The target is a protein from the archaeon Natronoarchaeum philippinense, annotated as a Tat (twin-arginine translocation) pathway signal sequence; the chain shown may be a single domain.

Target sequence: MNRRQLLGSAAAAAGSGLAGCSLIKPSGDVALKVINYRDRELPVTTTISKGDETVFSQSHTLAANSDGLSENVTEHALVDVTKGTTFDVLVSVDGDPESLGSYTVSCIGSNETQAAIFVNLFERSIRVAQNEC

The starting binder is a helical minibinder of 87 residues: HVIKEIMEVIEDMSIEIFQIIVNILVKAQEGKEATLKYIEKKEKEVSPEIARMLKKIRKILKKSKSEREFLRKLLKFLKEYKKELQQ

A model of the two together, with the target as the first chain:
Amino acid sequence: MNRRQLLGSAAAAAGSGLAGCSLIKPSGDVALKVINYRDRELPVTTTISKGDETVFSQSHTLAANSDGLSENVTEHALVDVTKGTTFDVLVSVDGDPESLGSYTVSCIGSNETQAAIFVNLFERSIRVAQNEC
Amino acid sequence: HVIKEIMEVIEDMSIEIFQIIVNILVKAQEGKEATLKYIEKKEKEVSPEIARMLKKIRKILKKSKSEREFLRKLLKFLKEYKKELQQ
């Protein structure tokens, strides 16, 4: 991922007399990792909203969890997100909403760890987490 | 798969504990020092009960010779901790 490596361009803009502080705000991409712990195939839709606006939606069928974890990784589910931004994450299984949570992403601006949202589909629950920095 | 078993143990713990353990697992893949740094920072930010849990996990990490050994001991600890919460 190279978007965070635009600092040279932002520094040049700051030297040109624009309000450069706003052009240098840390931003980055957020990955989405959806993990199936159940022993059957799951058709899952993950919908991420900022306020009332849907900013990401993806449907996929996760393979049954056999000897390992079945997961889907979307590396750039959210693009150019500012640290501290809050999203709503809606998880639907078989077309039925089963989990809704509000999450604030904290790893944006960390050059060593990509921000990620983890959706964990357990047998009787859905738990959403995020990596922290 | 020890990580799968850990995730299943913490599934029904508080959201705060679940989030913390997920991050310990993420940091463990980065190395022992990254994991220690995360735990030590988090000990200062949480309730005394959660801080006591974290201190025990930190001791396990310091004594462990490998990531695999740490994860197996962490799983055993979390199973025992969960039993205490249910009393």
């Amino acid at each position: 991922m190279n978007r965070r490596q635009l600092l040279g361009s932002a520094a040049a803009a700051a030297g040109s007399g624009l309000a450069g502080c706003s052009l240098i705000k840390p931003s980055g991409d957020v990955a989405l990792k959806v993990i199936n712990y159940r022993d059957r195939e799951l058709p899952v839709t993950t919908t991420i909203s900022k306020g009332d606006e849907t900013v990401f939606s993806q449907s996929h069928t996760l393979a049954a969890n056999s000897d390992g974890l079945s997961e889907n990784v979307t590396e750039h589910a959210l693009v150019d997100v500012t640290k501290g931004t809050t999203f709503d994450v809606l998880v639907s299984v078989d077309g039925d909403p089963e989990s809704l949570g509000s999450y604030t992403v904290s790893c944006i601006g960390s050059n060593e760890t990509q921000a990620a949202i983890f959706v964990n589909l357990f047998e009787r629950s859905i738990r959403v987490a995020q990596n922290e920095c | 798969h020890v990580i799968k078993e850990i995730m299943e143990v913490i599934e029904d713990m508080s959201i705060e504990i679940f989030q913390i353990i997920v991050n310990i697992l993420v940091k463990a893949q980065e190395g022992k020092e990254a994991t220690l740094k995360y735990i030590e920072k988090k000990e200062k930010e949480v309730s005394p009960e959660i801080a006591r849990m974290l201190k025990k996990i930190r001791k396990i990490l310091k004594k462990s010779k490998s990531e695999r050994e740490f994860l197996r001991k962490l799983l055993k600890f979390l199973k025992e901790y969960k039993k205490e919460l249910q009393q």

The site on the target centres on strands carrying F118, N120, F122, S125 and R127 through Q130, bordered by loop residues such as Y37, E112, T113, R124 and E132. All structures and binding effects here are predicted from modelled interfaces, and none is measured.

Every change is made to the binder. Each variant is built on the running best, initially the starting design, and compared with it.

## Variant 1: position 4

If we make K4->V, do we lose predicted affinity?

Result: Yes, it falls. K4, in the binder's first helix, lies against target Y37 and L69. With valine, the complex cannot be modelled reliably. Lysine's long hydrocarbon stem may reach a surface that short, branched valine cannot.

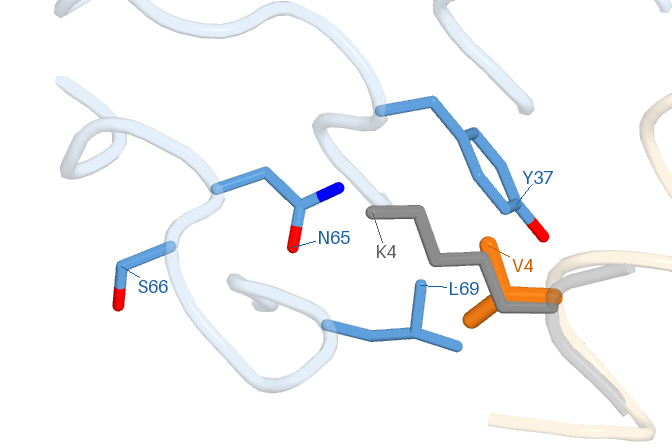
K4->V laid onto the earlier pose, with the old side chain gray, the new one orange, and target Y37, N65, S66 and L69 blue. Dashes in these pictures mark polar contacts in a single prediction; the description keeps to bonds found in a majority of the models.

## Variant 2: positions 7 and 14

Does M7->I + S14->H retain, exceed or fall short of the predicted binding of the running best?

Result: It falls far short. In the first helix, M7 rests against target Y37 and F122, while S14, in the following loop, only grazes target R127. The variant has no dependable placement. Branching may fit poorly beside the aromatic rings, but this pair cannot assign blame.

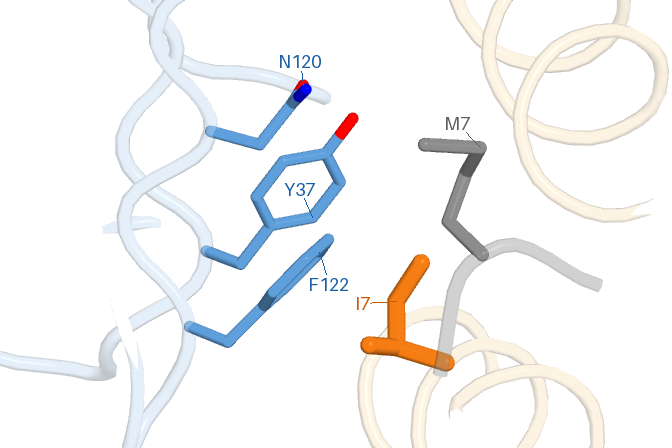
M7->I beside target Y37, N120 and F122.

## Variant 3: positions 19 and 42

What would you expect from Q19->T + K42->H?

Result: Expect much weaker binding. Q19, in the second helix, hydrogen-bonds to target E132 and the Q130 backbone. K42, in the third, forms a salt bridge with E132. The variant's pose is uncertain. Threonine is shorter and histidine mostly uncharged, so either could weaken the hold on this acidic residue.

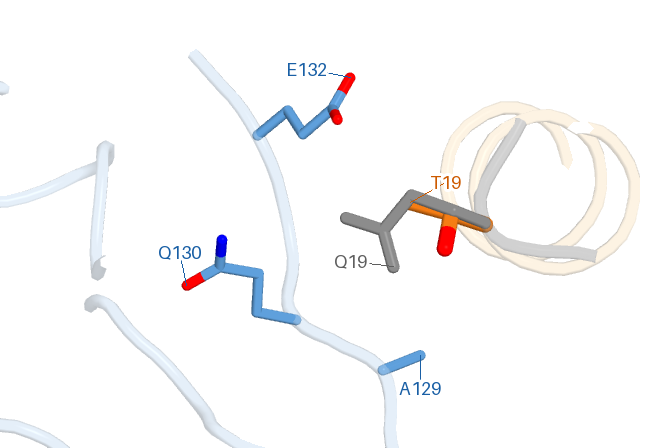
Q19->T laid onto the earlier pose, near target A129, Q130 and E132.

## Variant 4: positions 18 and 27

If we make F18->M + K27->N, do we lose predicted affinity?

Result: Yes, it falls sharply. Both sit in the second helix, where F18 nestles against target F122, R127 and A129, and K27 just brushes target T113 and E132. No trustworthy pose emerges. Losing the ring is a plausible cause, though the changes are not separated.

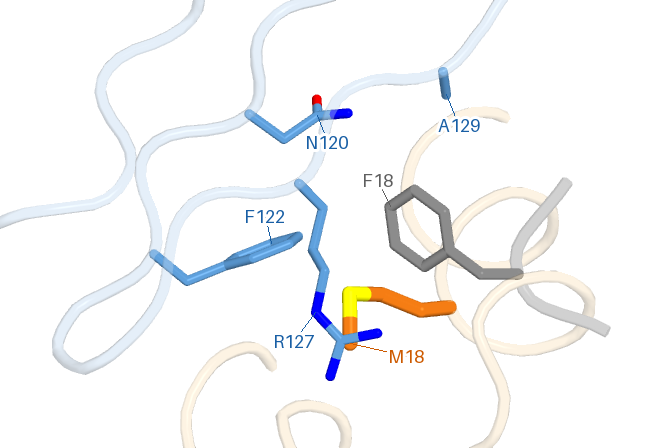
F18->M among target N120, F122, R127 and A129.

## Variant 5: position 10

Does I10->T retain, exceed or fall short of the predicted binding of the running best?

Result: It exceeds it and is carried forward. I10, in the first helix, hardly reaches target R127, and threonine makes no consistent contact. Elsewhere, binder K4 now meets target N65, and binder E8 meets target F122. The smaller, polar residue may help indirectly, by letting the helix settle differently.

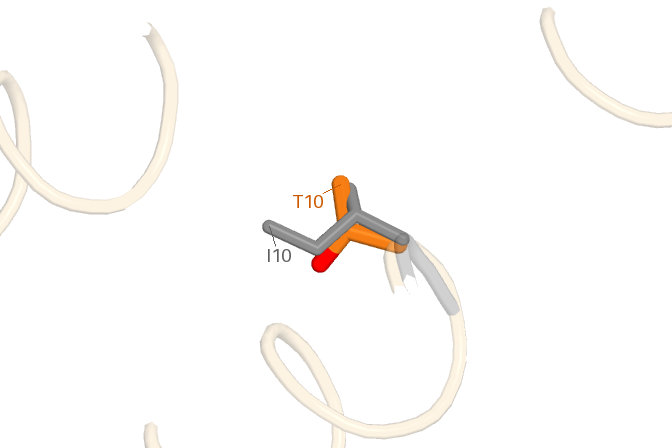
I10->T, with no target residue close enough to be drawn.

## Variant 6: position 4

What would you expect from K4->L?

Result: Expect weaker binding. Lysine touches target Y37, N65 and L69, whereas leucine keeps only Y37, and binder E8 loses target F122. Together with valine, this suggests that lysine's reach or polar tip matters more here than added hydrophobicity.

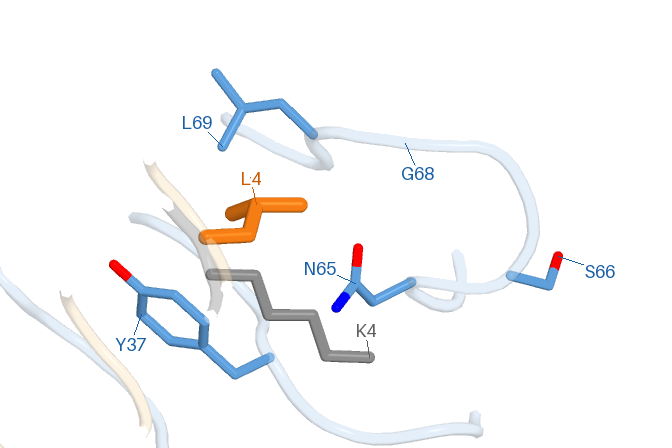
K4->L near target Y37, N65 and L69.

## Variant 7: position 13

If we make M13->K, do we lose predicted affinity?

Result: Yes, it falls steeply. M13, in the loop after the first helix, hydrogen-bonds through its backbone to target R127. Lysine has the same backbone, yet the binder can no longer be placed reliably, so the contacts alone do not explain this. Methionine may support the loop's shape, or a positive charge may be unwelcome near the arginine.

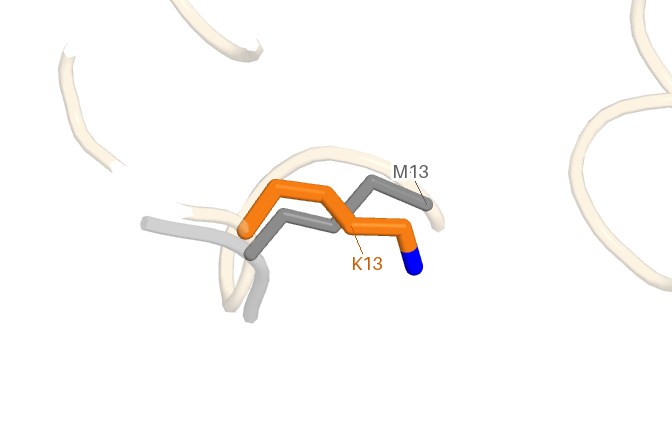
M13->K, with no target residue near enough to appear.

## Variant 8: position 11

Does E11->D retain, exceed or fall short of the predicted binding of the running best?

Result: It falls short. E11, in the first helix, leans on target F122 and hydrogen-bonds to S125 and, through its backbone, to R127. Aspartate keeps all this and adds a salt bridge with R127, so the contacts do not account for the loss. Its lower helix propensity is one possible reason.

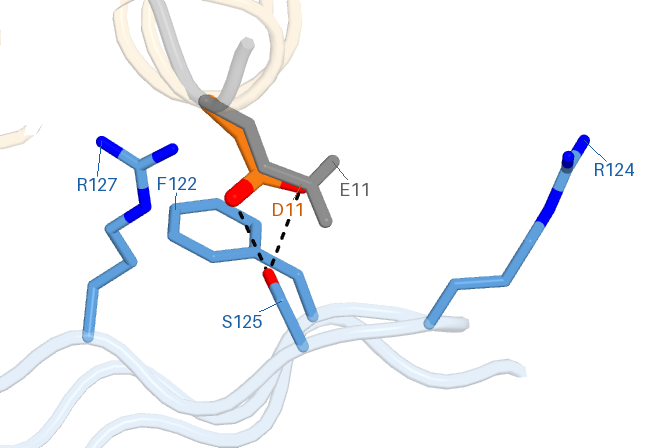
E11->D with target F122, R124, S125 and R127.

## Variant 9: position 18

What would you expect from F18->W?

Result: Expect much weaker binding. Phenylalanine now sits among target N120, F122, R127 and A129, while tryptophan leaves the pose in doubt. Being aromatic is apparently insufficient, and the double ring is probably too large.

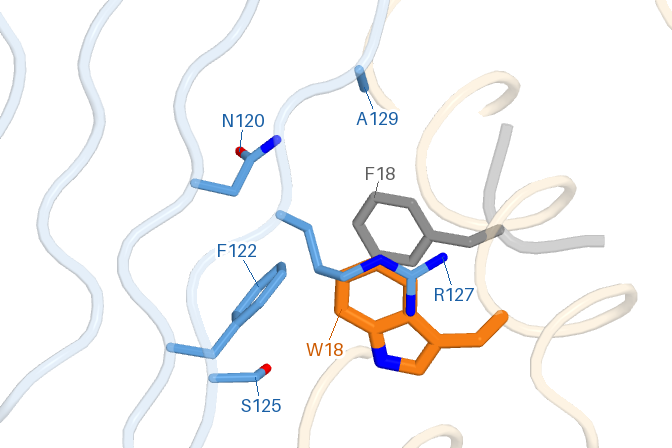
F18->W among target N120, F122, R127 and A129.

## Variant 10: positions 30 and 42

If we make E30->L + K42->R, do we lose predicted affinity?

Result: No, we gain a great deal, and both changes join the running best. Position 30, in the second helix, only skims target T113 before and after. Arginine keeps lysine's salt bridge with target E132, and binder K27 gains a hydrogen bond to the E132 backbone. Removing a negative charge near the target's acidic loops may help, as may arginine's broader charged group; neither change is isolated.

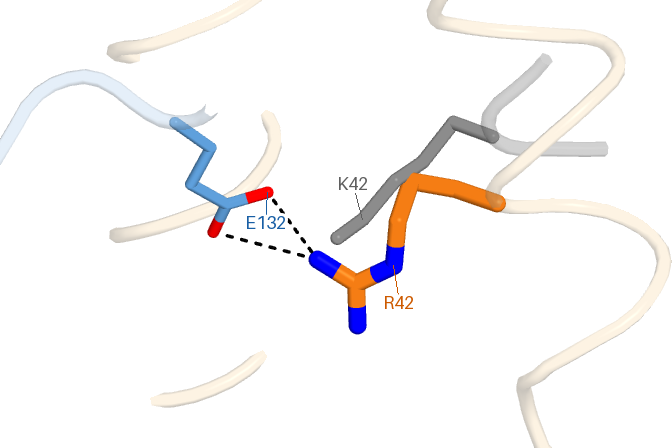
K42->R beside target E132.

## Variant 11: position 18

Does F18->L retain, exceed or fall short of the predicted binding of the running best?

Result: It falls far short. Leucine keeps target R127 but loses N120, F122 and A129. Binder V22 also loses target A129, and new contacts elsewhere, such as binder L30 with target E112, do not compensate. Considering methionine and tryptophan too, the site seems to need a flat ring of phenylalanine's size.

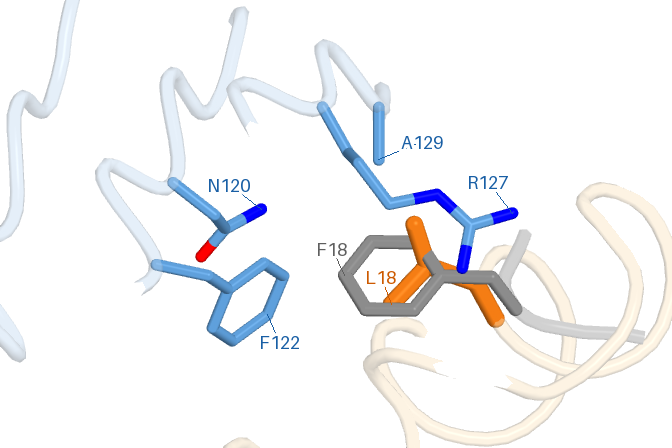
F18->L among target N120, F122, R127 and A129.

## Variant 12: positions 15 and 42

What would you expect from I15->A + R42->K?

Result: Expect roughly unchanged binding, and the running best stays. Position 15, in the second helix, has only marginal contact with target R127 either way, and lysine preserves the salt bridge with target E132. Unless the changes offset each other, bulk at 15 matters little and either positive residue serves at 42.

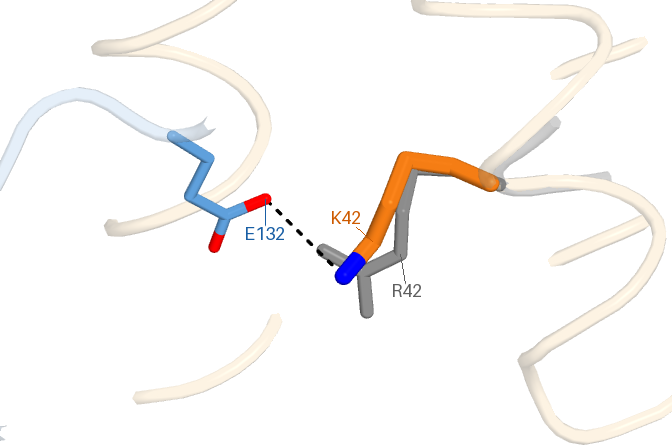
R42->K beside target E132.

## Variant 13: position 7

If we make M7->W, do we lose predicted affinity?

Result: Yes, it drops heavily. Methionine lies against target Y37 and F122, and with tryptophan no convincing pose is found. Aromatic neighbours might invite another ring, but there is probably too little room for this one.

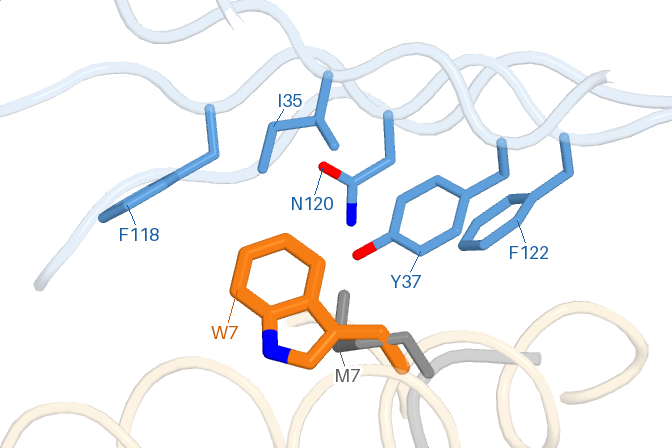
M7->W near target I35, Y37, F118, N120 and F122.

## Variant 14: position 7

Does M7->I alone retain, exceed or fall short of the predicted binding of the running best?

Result: It falls far short. Methionine's fit against target Y37 and F122 again gives way to an uncertain placement, this time without S14->H. Isoleucine is similar in size, which points to shape, perhaps its branch close to the backbone.

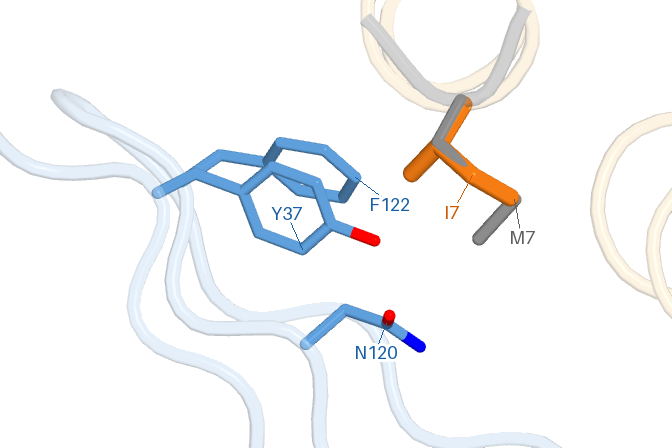
M7->I laid onto the earlier pose, beside target Y37, N120 and F122.

## Variant 15: positions 11 and 27

What would you expect from E11->W + K27->N?

Result: Expect much weaker binding. E11 engages target F122, S125 and R127, and K27 hydrogen-bonds to the target's E132 backbone. The variant cannot be positioned with confidence. Tryptophan replaces a carboxylate with bulk and asparagine shortens the reach, so either could be responsible.

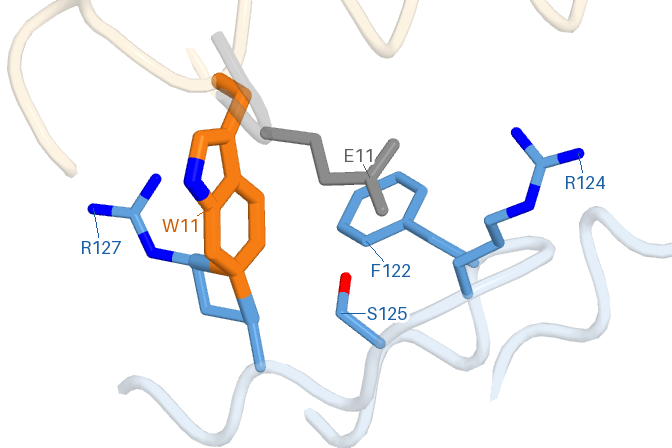
E11->W with target F122, R124, S125 and R127.

## Variant 16: position 7

If we make M7->L, do we lose predicted affinity?

Result: Yes, by a wide margin. Leucine still touches target Y37 and F122, and binder K27 and L30 even gain contacts with target E112, so the contacts leave the loss unexplained. With isoleucine and tryptophan also faring poorly, methionine's flexible, unbranched chain probably fits these rings best.

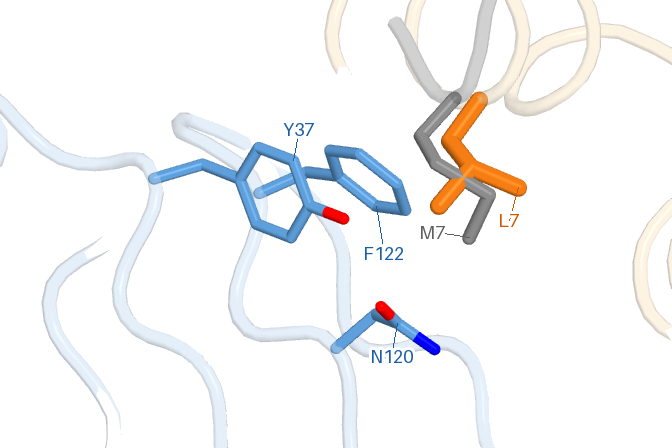
M7->L beside target Y37, N120 and F122.

## Variant 17: position 38

Does Y38->F retain, exceed or fall short of the predicted binding of the running best?

Result: It falls far short. Y38, in the third helix, rests on target E132 and hydrogen-bonds to it, whereas phenylalanine scarcely makes contact. Only the hydroxyl is removed, so that hydrogen bond is probably important.

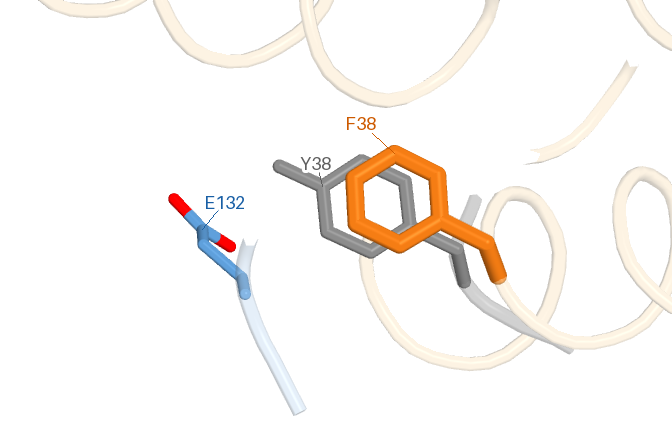
Y38->F beside target E132.

## Variant 18: position 8

What would you expect from E8->P?

Result: Expect stronger binding, and the change is kept. In the first helix, glutamate touches target F122, while proline lies against Y37 instead. Binder T10 gains a backbone hydrogen bond to target R127, and binder E11 now rests on target R124 and hydrogen-bonds to its backbone. Proline usually disrupts helices, but here it may reshape this one to suit the target.

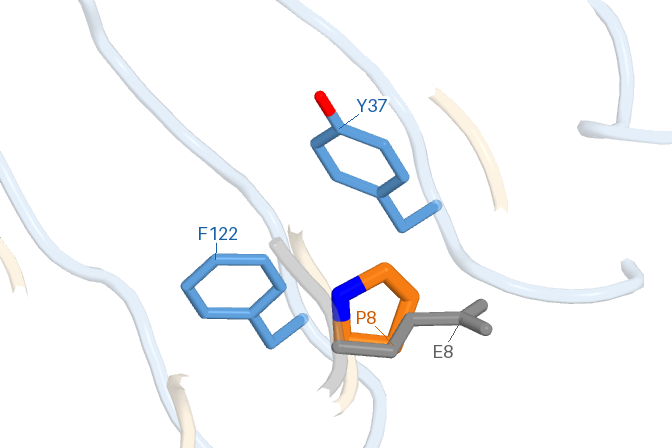
E8->P near target Y37 and F122.

## What the target wants

The overall best carries E8->P + I10->T + E30->L + K42->R. It has a confidently modelled interface and is predicted to bind far better than the start.

Final sequence: HVIKEIMPVTEDMSIEIFQIIVNILVKAQLGKEATLKYIEKREKEVSPEIARMLKKIRKILKKSKSEREFLRKLLKFLKEYKKELQQ

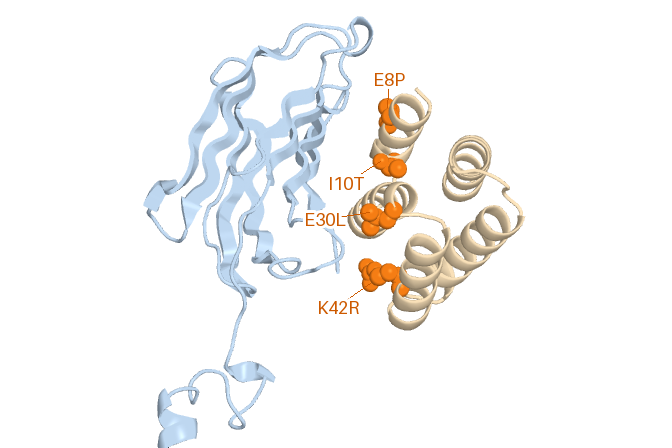
The whole final complex, with the target pale blue, the binder pale orange, and side chains that differ from the start as orange spheres.

The predictions favor closely fitted hydrophobic residues on the binder: flexible methionine at 7 against target Y37 and F122, and phenylalanine at 18 over target N120, F122 and R127 through A129. Binder V22 and V26 cover target F118, though neither was varied.

Around these, they favor polar side chains with enough reach. Binder E11 engages target R124, S125 and R127. Target E132 is held by binder Q19, N23, the Y38 hydroxyl and a positive residue at 42, while binder K27 pairs with target E112. They also favor proline at 8, threonine at 10 and, tested only alongside arginine at 42, leucine at 30.

The predictions argue against branched or bulky replacements at 7, leucine or tryptophan at 18, shortening E11, removing the Y38 hydroxyl, lysine at 13, and valine or leucine at 4. On this target, side-chain shape appears to count for more than simply adding hydrophobicity or another contact.